Biochemist: The target is RNA 2',3'-cyclic phosphodiesterase from Priestia: MSSSHYFIGIKLPKEINEQVHAWVQKYKKELPFKKFVHEEDYHITLAFLGETTNEILALLIKQLEENSKNVSSFKLVTLETGVFGSASKPRVFWLGVHHEENLFQLEQVVRTNCEKSGKKLESRPYRPHITLAKRFNEGDKGIEEKFIKNNDLQSLSWDVVEYQLVKINPSRTPKYEVVQNFSLNRGEEL

The starting minibinder is: MTKEEIDFIYDFAEDWIEQLQFSDEQYDKIMKIVKEVIKEDLFDGNKEAMLRFLEKVLKEIKKEQ

The two are predicted to dock like this:
């Protein structure tokens, strides 16, 4: 295979991963999904690249290294769980984050540099989230209402000081491999 | 197809579906195609050919927006 699949995203700190994972494991038998994200694979996606050649990757890495210093680091705070799809047929179970303007700024910088490198990205509004589980178990009656807008994981927080270019290794667990790290501008008063 | 190969196809398709936030209609189209690939064993276990085919399908369905 001459190329691989990638995304750009923000990995969570180990201690946040552990807390999220512990909660998911507590309720796993009540969650109607066949695939649970490994605790080392939790992330917030900034851009999905799909199949990307080494030539495009090299250009993108250079551009992101140059332009990431123009984005200030910021704090993220978890909010509530929810689903994409419906309660009777949920596609994705996720943990949300409070709105943070610098996260949207970062997404825009990443988008602009991906497009300059030749990638055509998704045009829909950015909806930041942390995927916890996917692939609905079609024999199930759906997800219980208590997991929609559930607040048990709210108010976990961390400073985002970097983000990553990530290679997807579909048959592995954990399947996301960091291939490049990009530092944000850290203010002295953080 | 083996259980491992089936999981591989679903994992690939699910990453695309989740990351690109397809509509419910698009999701249904994708999953129908994924299920047919699995049911008919269309690629005889050739993972690279499966990924190339599925990527083309996902890109075409995305364009239909």
């Amino acid at each position: 295979m001459s190329s691989s699949h990638y995304f750009i995203g923000i990995k969570l700190p180990k201690e946040i991963n552990e807390q999220v994972h512990a909660w998911v494991q507590k309720y796993k038998k009540e969650l109607p999904f066949k695939k649970f994200v490994h605790e080392e694979d939790y992330h917030i996606t900034l851009a999905f690249l799909g199949e990307t050649t080494n030539e495009i990757l090299a250009l993108l890495i250079k551009q992101l290294e140059e332009n990431s210093k123009n984005v200030s680091s910021f704090k993220l705070v978890t909010l509530e769980t929810g689903v994409f799809g419906s309660a009777s047929k949920p596609r994705v179970f996720w943990l949300g984050v409070h709105h943070e303007e610098n996260l949207f700024q970062l997404e825009q910088v990443v988008r602009t540099n991906c497009e300059k490198s030749g990638k055509k990205l998704e045009s829909r509004p950015y909806r930041p989230h942390i995927t916890l589980a996917k692939r609905f178990n079609e024999g199930d009656k759906g997800i219980e209402e208590k997991f929609i807008k559930n607040n048990d994981l709210q108010s976990l927080s961390w400073d985002v000081v970097e983000y990553q270019l990530v290679k997807i290794n579909p048959s592995r667990t954990p399947k996301y491999e960091v291939v490049q790290n990009f530092s944000l501008n850290r203010g002295e008063e953080l | 197809m083996t259980k491992e190969e089936i999981d591989f196809i679903y994992d690939f398709a699910e990453d695309w579906i989740e990351q690109l936030q397809f509509s419910d209609e698009q999701y249904d189209k994708i999953m129908k195609i994924v299920k047919e690939v699995i049911k008919e064993d269309l690629f005889d276990g050739n993972k690279e050919a499966m990924l190339r085919f599925l990527e083309k399908v996902l890109k075409e369905i995305k364009k239909e927006q």

Structural biologist: Every structure and binding outcome here comes from prediction, not measurement.

Biochemist: Does Q21W bind better or worse than the starting design, our parent?

Structural biologist: Neither; it is predicted to be about the same. In the loop after helix 1, Gln21 lies against target Arg127 and makes a backbone hydrogen bond with Arg124. Tryptophan instead rests on target Phe84 and Arg124, apparently an even trade.

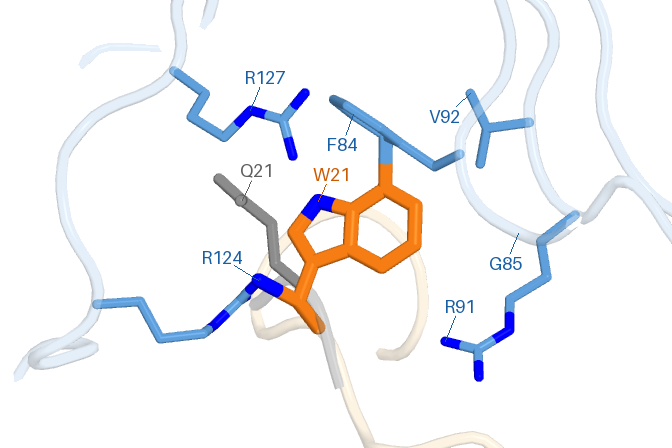
Q21W near target Phe84, Arg124 and Arg127, with the old side chain gray, the new one orange and target residues blue. In every panel, a dashed line is a polar contact in that particular model; the description keeps to bonds found in a majority of the models.

Biochemist: Does E14Q/S23T make a better or a worse binder?

Structural biologist: A comparable one, by prediction. Neutralizing Glu14 in helix 1 removes its salt bridge to target Arg135, and glutamine settles against Lys134. Loop residue 23 only brushes the target either way. That bridge looks dispensable.

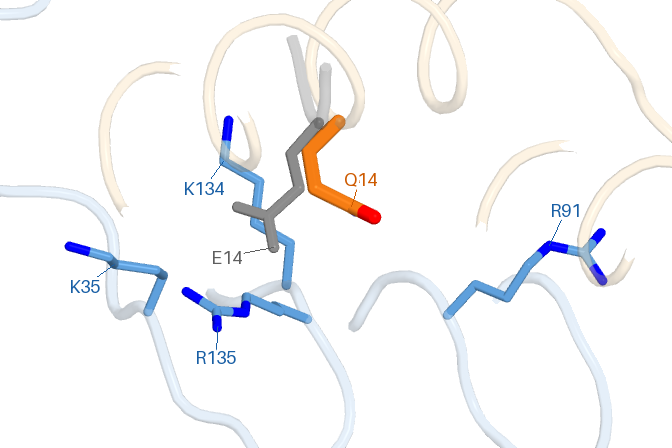
E14Q beside target Lys134 and Arg135.

Biochemist: Would L20H bind any differently?

Structural biologist: Essentially no differently, in the model. At the end of helix 1, Leu20 touches target Phe48, while the more polar histidine meets Glu122. Binder Asp15 picks up contact with Phe48, which may compensate.

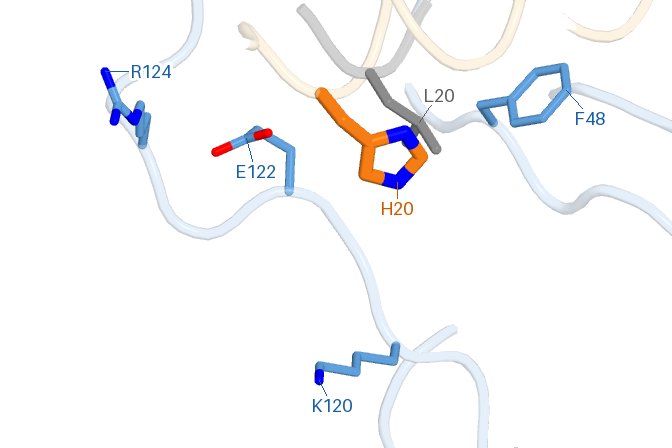
L20H with target Phe48 and Glu122.

Biochemist: Is F8W/W16K worth ordering over the parent?

Structural biologist: Predicted binding drops. In the parent's helix 1, Phe8 sits on target Pro170 and Trp16 on Phe48. The variant has no reliable placement, so its contacts can't be read. Swapping a broad ring for a charged lysine could spoil the packing at Phe48, but extra bulk at position 8 could also be responsible.

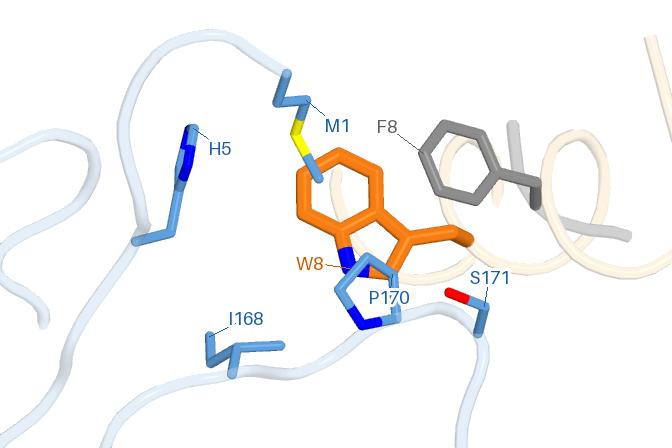
F8W near target His5, Ile168 and Pro170.

Biochemist: How would you rate F8I?

Structural biologist: Comparable in predicted binding. Isoleucine keeps the contact with target Pro170 and adds Ser171, suggesting that a nonpolar side chain serves here without being aromatic.

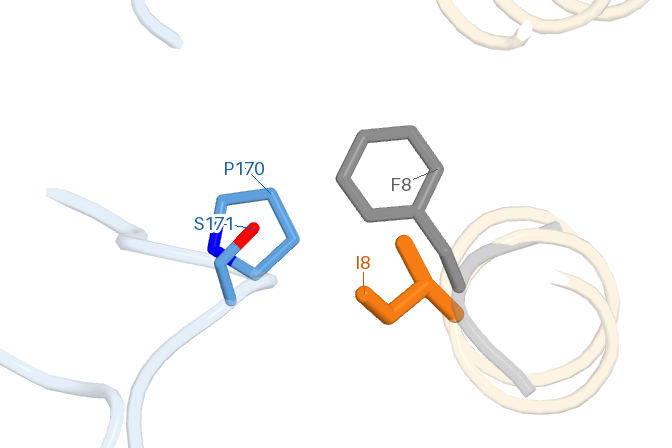
F8I beside target Pro170 and Ser171.

Biochemist: Would D11E/Q65Y alter binding?

Structural biologist: No real shift is predicted. Asp11 in helix 1 pairs with target Lys35, and the longer glutamate also reaches Arg135 and Lys175. At the binder's tail, tyrosine loses the faint touch of Gln65 on target Arg124. The added salt bridges bring no evident gain, perhaps because exposed charges are already well solvated.

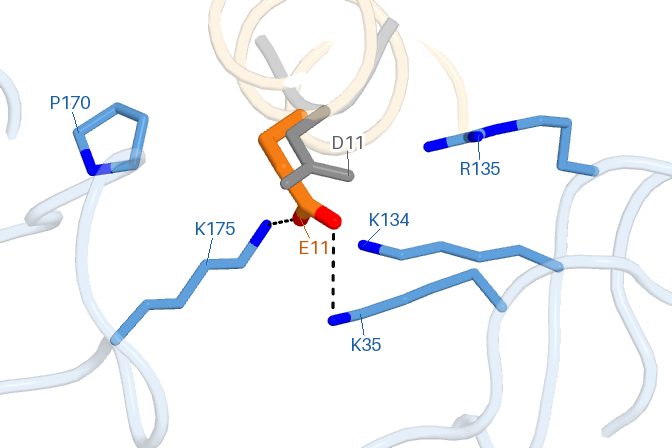
D11E among target Lys35, Arg135 and Lys175.

Biochemist: Is E14W/K35N better or worse?

Structural biologist: About the same, as modelled. Tryptophan spreads over target Arg91, Lys134 and Arg135, replacing a salt bridge with packing. In helix 2, the binder's own Lys35 loses its pairing with target Glu138 on becoming asparagine. Either the effects are small or they cancel.

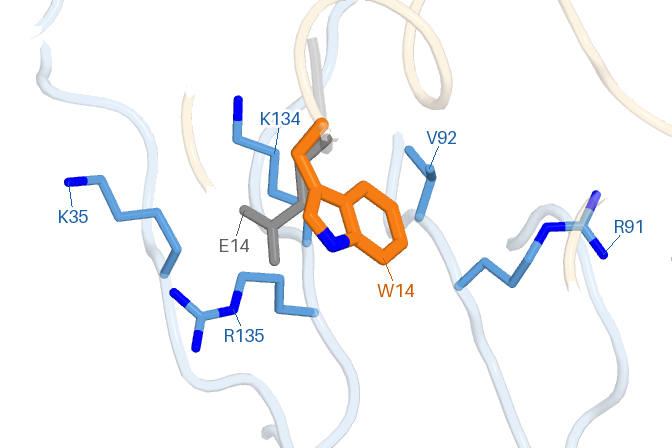
E14W with target Arg91, Lys134 and Arg135.

Biochemist: What sort of binder does E14L/Q65R make?

Structural biologist: One expected to match the parent. Leucine cannot form the salt bridge, but lies along target Lys134 and Arg135, whose long stems offer nonpolar surface. The binder's Arg65 finds no lasting partner.

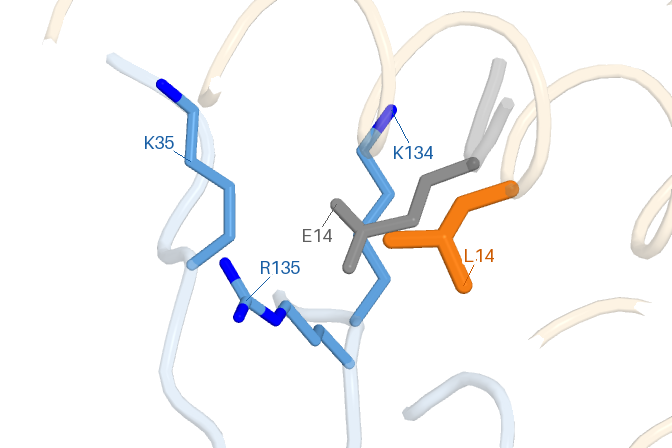
E14L beside target Lys134 and Arg135.

Biochemist: Would L51A/E55S change the strength of binding?

Structural biologist: Not noticeably, the prediction says. Both are in helix 3, where residue 51 makes no stable contact before or after. Binder Glu55 hydrogen-bonds to the backbone of target Glu51, despite their like charges. Serine removes that repulsion and bonds to target His5 instead, with no net benefit.

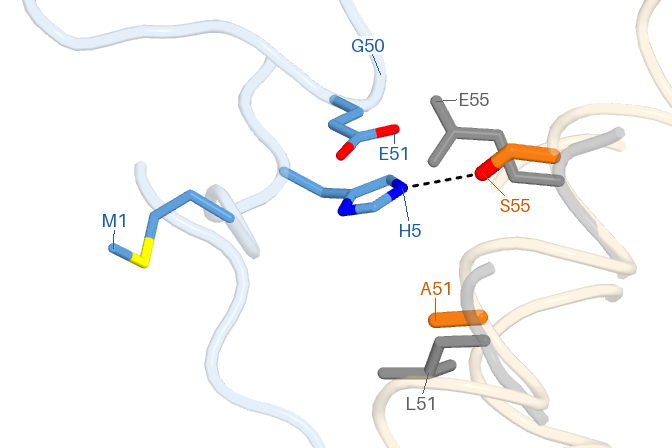
L51A/E55S near target His5 and Glu51.

Biochemist: Does F22Y/Q65S bind better or worse than the parent?

Structural biologist: Neither, by prediction. Loop residue 22 keeps its backbone hydrogen bond with target Arg91, which needs no particular side chain, and the new hydroxyl adds no contact. Ser65 lets go of target Arg124.

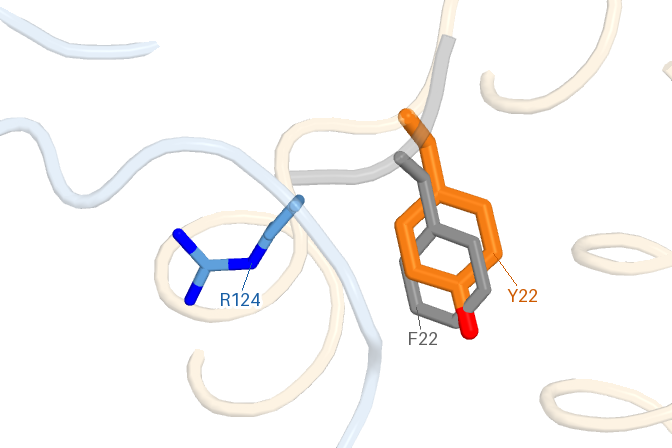
F22Y with target Arg124.

Biochemist: What is your assessment of F12L/Q65A?

Structural biologist: Modelled binding stays comparable. Leucine takes over from Phe12 in helix 1 against target His5, so a ring seems unnecessary there. Ala65 has no steady hold on the target.

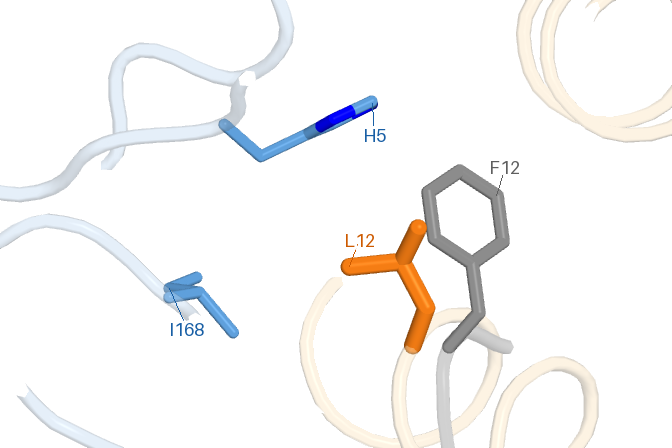
F12L near target His5 and Ile168.

Biochemist: Would Q65N alone make a difference?

Structural biologist: Essentially none is predicted. Asparagine turns the glancing contact with target Arg124 into a hydrogen bond, while binder Gln21 slips off Arg127. A bond from a probably mobile chain end may be worth little.

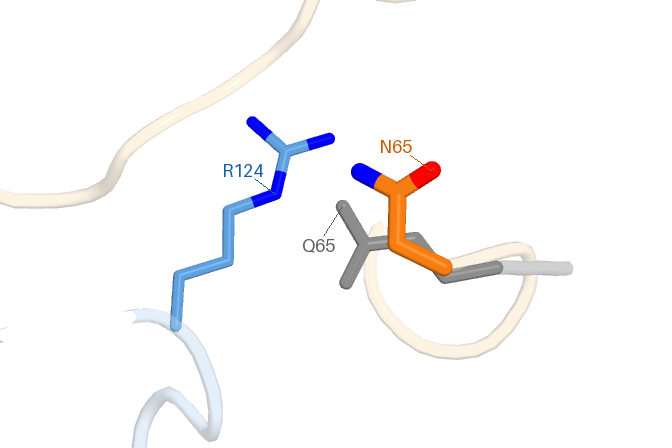
Q65N beside target Arg124.

Biochemist: Should I expect better or worse binding from D15E?

Structural biologist: Expect about the same. Asp15 in helix 1 pairs with target Lys134 and Lys175 and hydrogen-bonds to Tyr176. Glutamate preserves all of this and adds packing against Ile168 and Tyr176. Either acid seems to suit this basic patch.

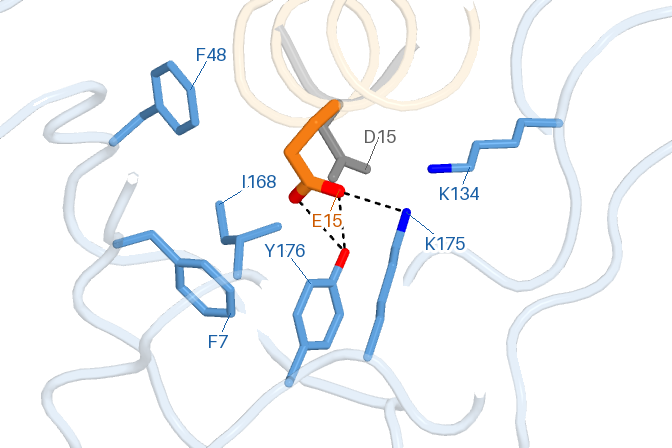
D15E among target Lys134, Ile168, Lys175 and Tyr176.

Biochemist: Is E14V/E55A a stronger or a weaker binder?

Structural biologist: Neither, as computed. Valine exchanges the salt bridge for packing on target Lys134 and Arg135. Alanine gives up both the hydrogen bond and the charge conflict with target Glu51, which may offset each other.

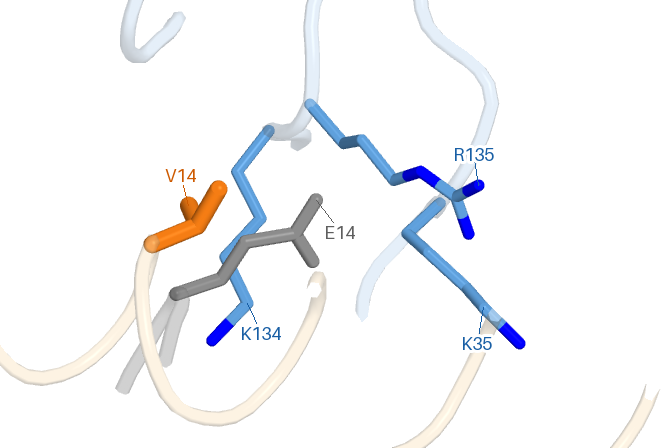
E14V beside target Lys134 and Arg135.

Biochemist: Would E14S bind any differently?

Structural biologist: Yes, more strongly, according to the prediction. Serine still touches target Arg135, without the salt bridge. Binder Glu18 now pairs with target Lys134 and binder Arg52 with target Glu51, while binder Asp15 loses its bond to Tyr176. A small polar residue may leave its neighbors room to settle, but both new bridges also appear in variants that gain nothing, so the contacts don't fully explain this. E14S becomes the parent.

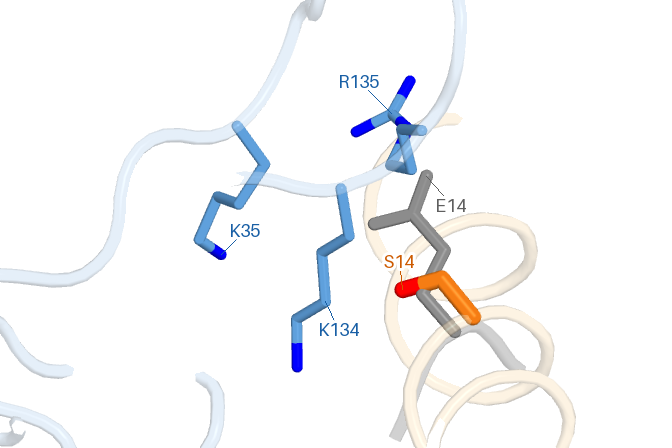
E14S beside target Lys134 and Arg135.

Biochemist: On that parent, is W16V/E55R better or worse?

Structural biologist: Far worse; predicted binding drops sharply. In the parent, Trp16 rests on target Phe48, and Glu55 bonds to target His5 close to Glu51. Arginine might seem a good match for that acid, but no dependable complex emerges. Since this and F8W/W16K both remove Trp16, I suspect its large ring matters, though neither variant isolates it. The parent stays.

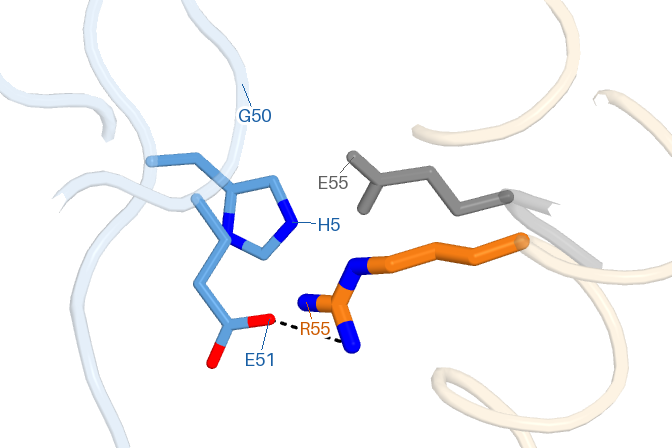
E55R near target His5, Gly50 and Glu51.

Biochemist: Does Y10F/Q19Y make a better or a worse binder?

Structural biologist: A far better one, by prediction. Both are in helix 1. Phe10 lies on target Arg135 as tyrosine did. Gln19 hydrogen-bonds to target Thr45 and touches Phe48; tyrosine gives up that bond but packs against Thr45, Ala47, Phe48 and Arg124, with a backbone hydrogen bond to Arg124. Binder Trp16 also reaches target Leu49. A ring filling this partly nonpolar surface is the likelier cause, although the changes aren't tested separately. Both carry forward.

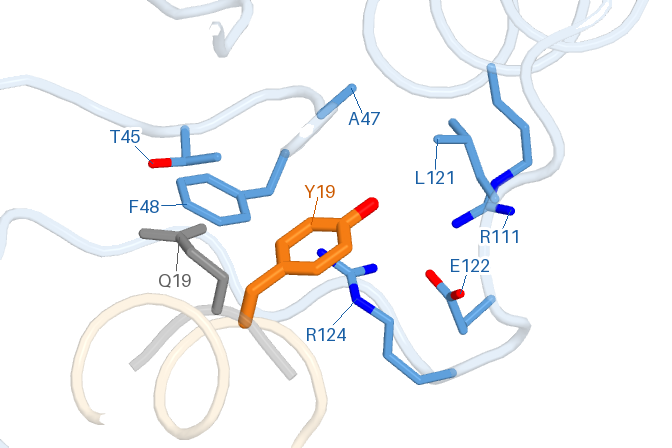
Q19Y among target Thr45, Ala47, Phe48 and Arg124.

Biochemist: Would F12I/K62F bind differently from this new parent?

Structural biologist: Yes, it is predicted to bind more strongly. Isoleucine keeps the contact with target His5. In helix 3, Lys62 only grazes target Ser123 and Arg124, whereas phenylalanine lies against Glu122 and Arg124, plausibly covering their stems without bringing a positive charge near the arginine. Binder Glu4 also gains a hydrogen bond to the backbone of target Ser171, and Phe8 reaches Ile168. The credit can't be divided, and both changes are kept.

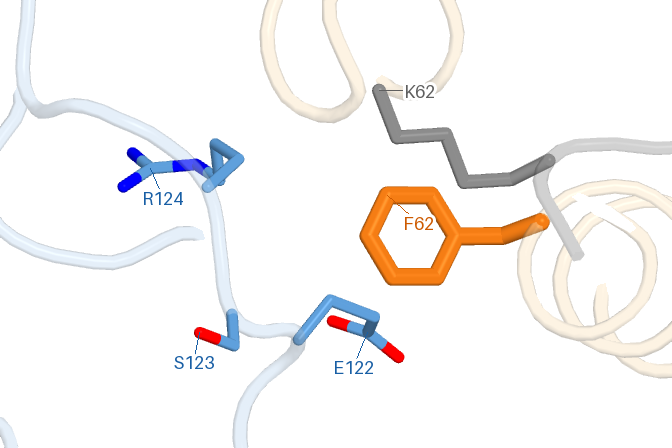
K62F beside target Glu122, Ser123 and Arg124.

Biochemist: Which design is best overall?

Structural biologist: The one carrying Y10F/F12I/E14S/Q19Y/K62F, with a confidently modelled interface and far better predicted binding than the start: MTKEEIDFIFDIASDWIEYLQFSDEQYDKIMKIVKEVIKEDLFDGNKEAMLRFLEKVLKEIFKEQ

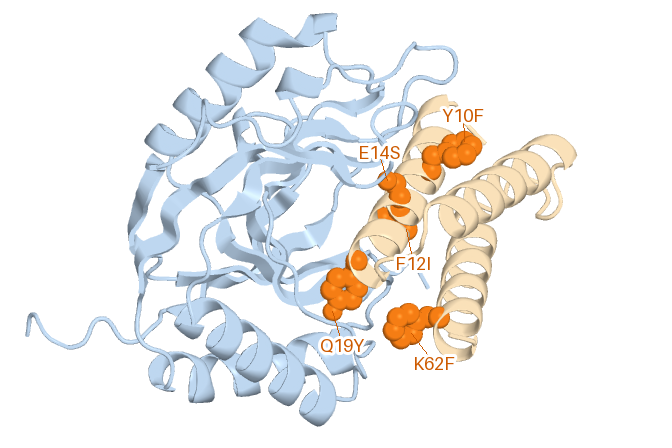
The final complex, with the target pale blue, the binder pale orange and the side chains that differ from the start as orange spheres.

Biochemist: What does this target want from a binder?

Structural biologist: The predictions favor a helix that lays large rings on the surface around target Phe48: Trp16 against Phe48, Leu49 and Gly50, and Tyr19 against Ala47, Phe48 and Arg124. Binder positions 8 and 12 suit nonpolar side chains, aromatic or aliphatic, facing target Pro170 and His5. Phe10 on target Arg135 and Phe62 on Glu122 and Arg124 extend the packing, though each arrives with another change.

Around that core, acids at binder positions 7, 11 and 15 meet target Lys35, Lys134, Arg135 and Lys175. Binder Glu18 hydrogen-bonds to target His129 and Thr131, and binder Asp24 pairs with target Arg91. At position 14, the predictions favor a small serine over the original acid.

They give little reason to lengthen the acids at 11 and 15 or to vary the tail at 65. Above all, they argue against replacing Trp16, with the caveat that the accompanying tryptophan at 8 and arginine at 55 remain suspects too.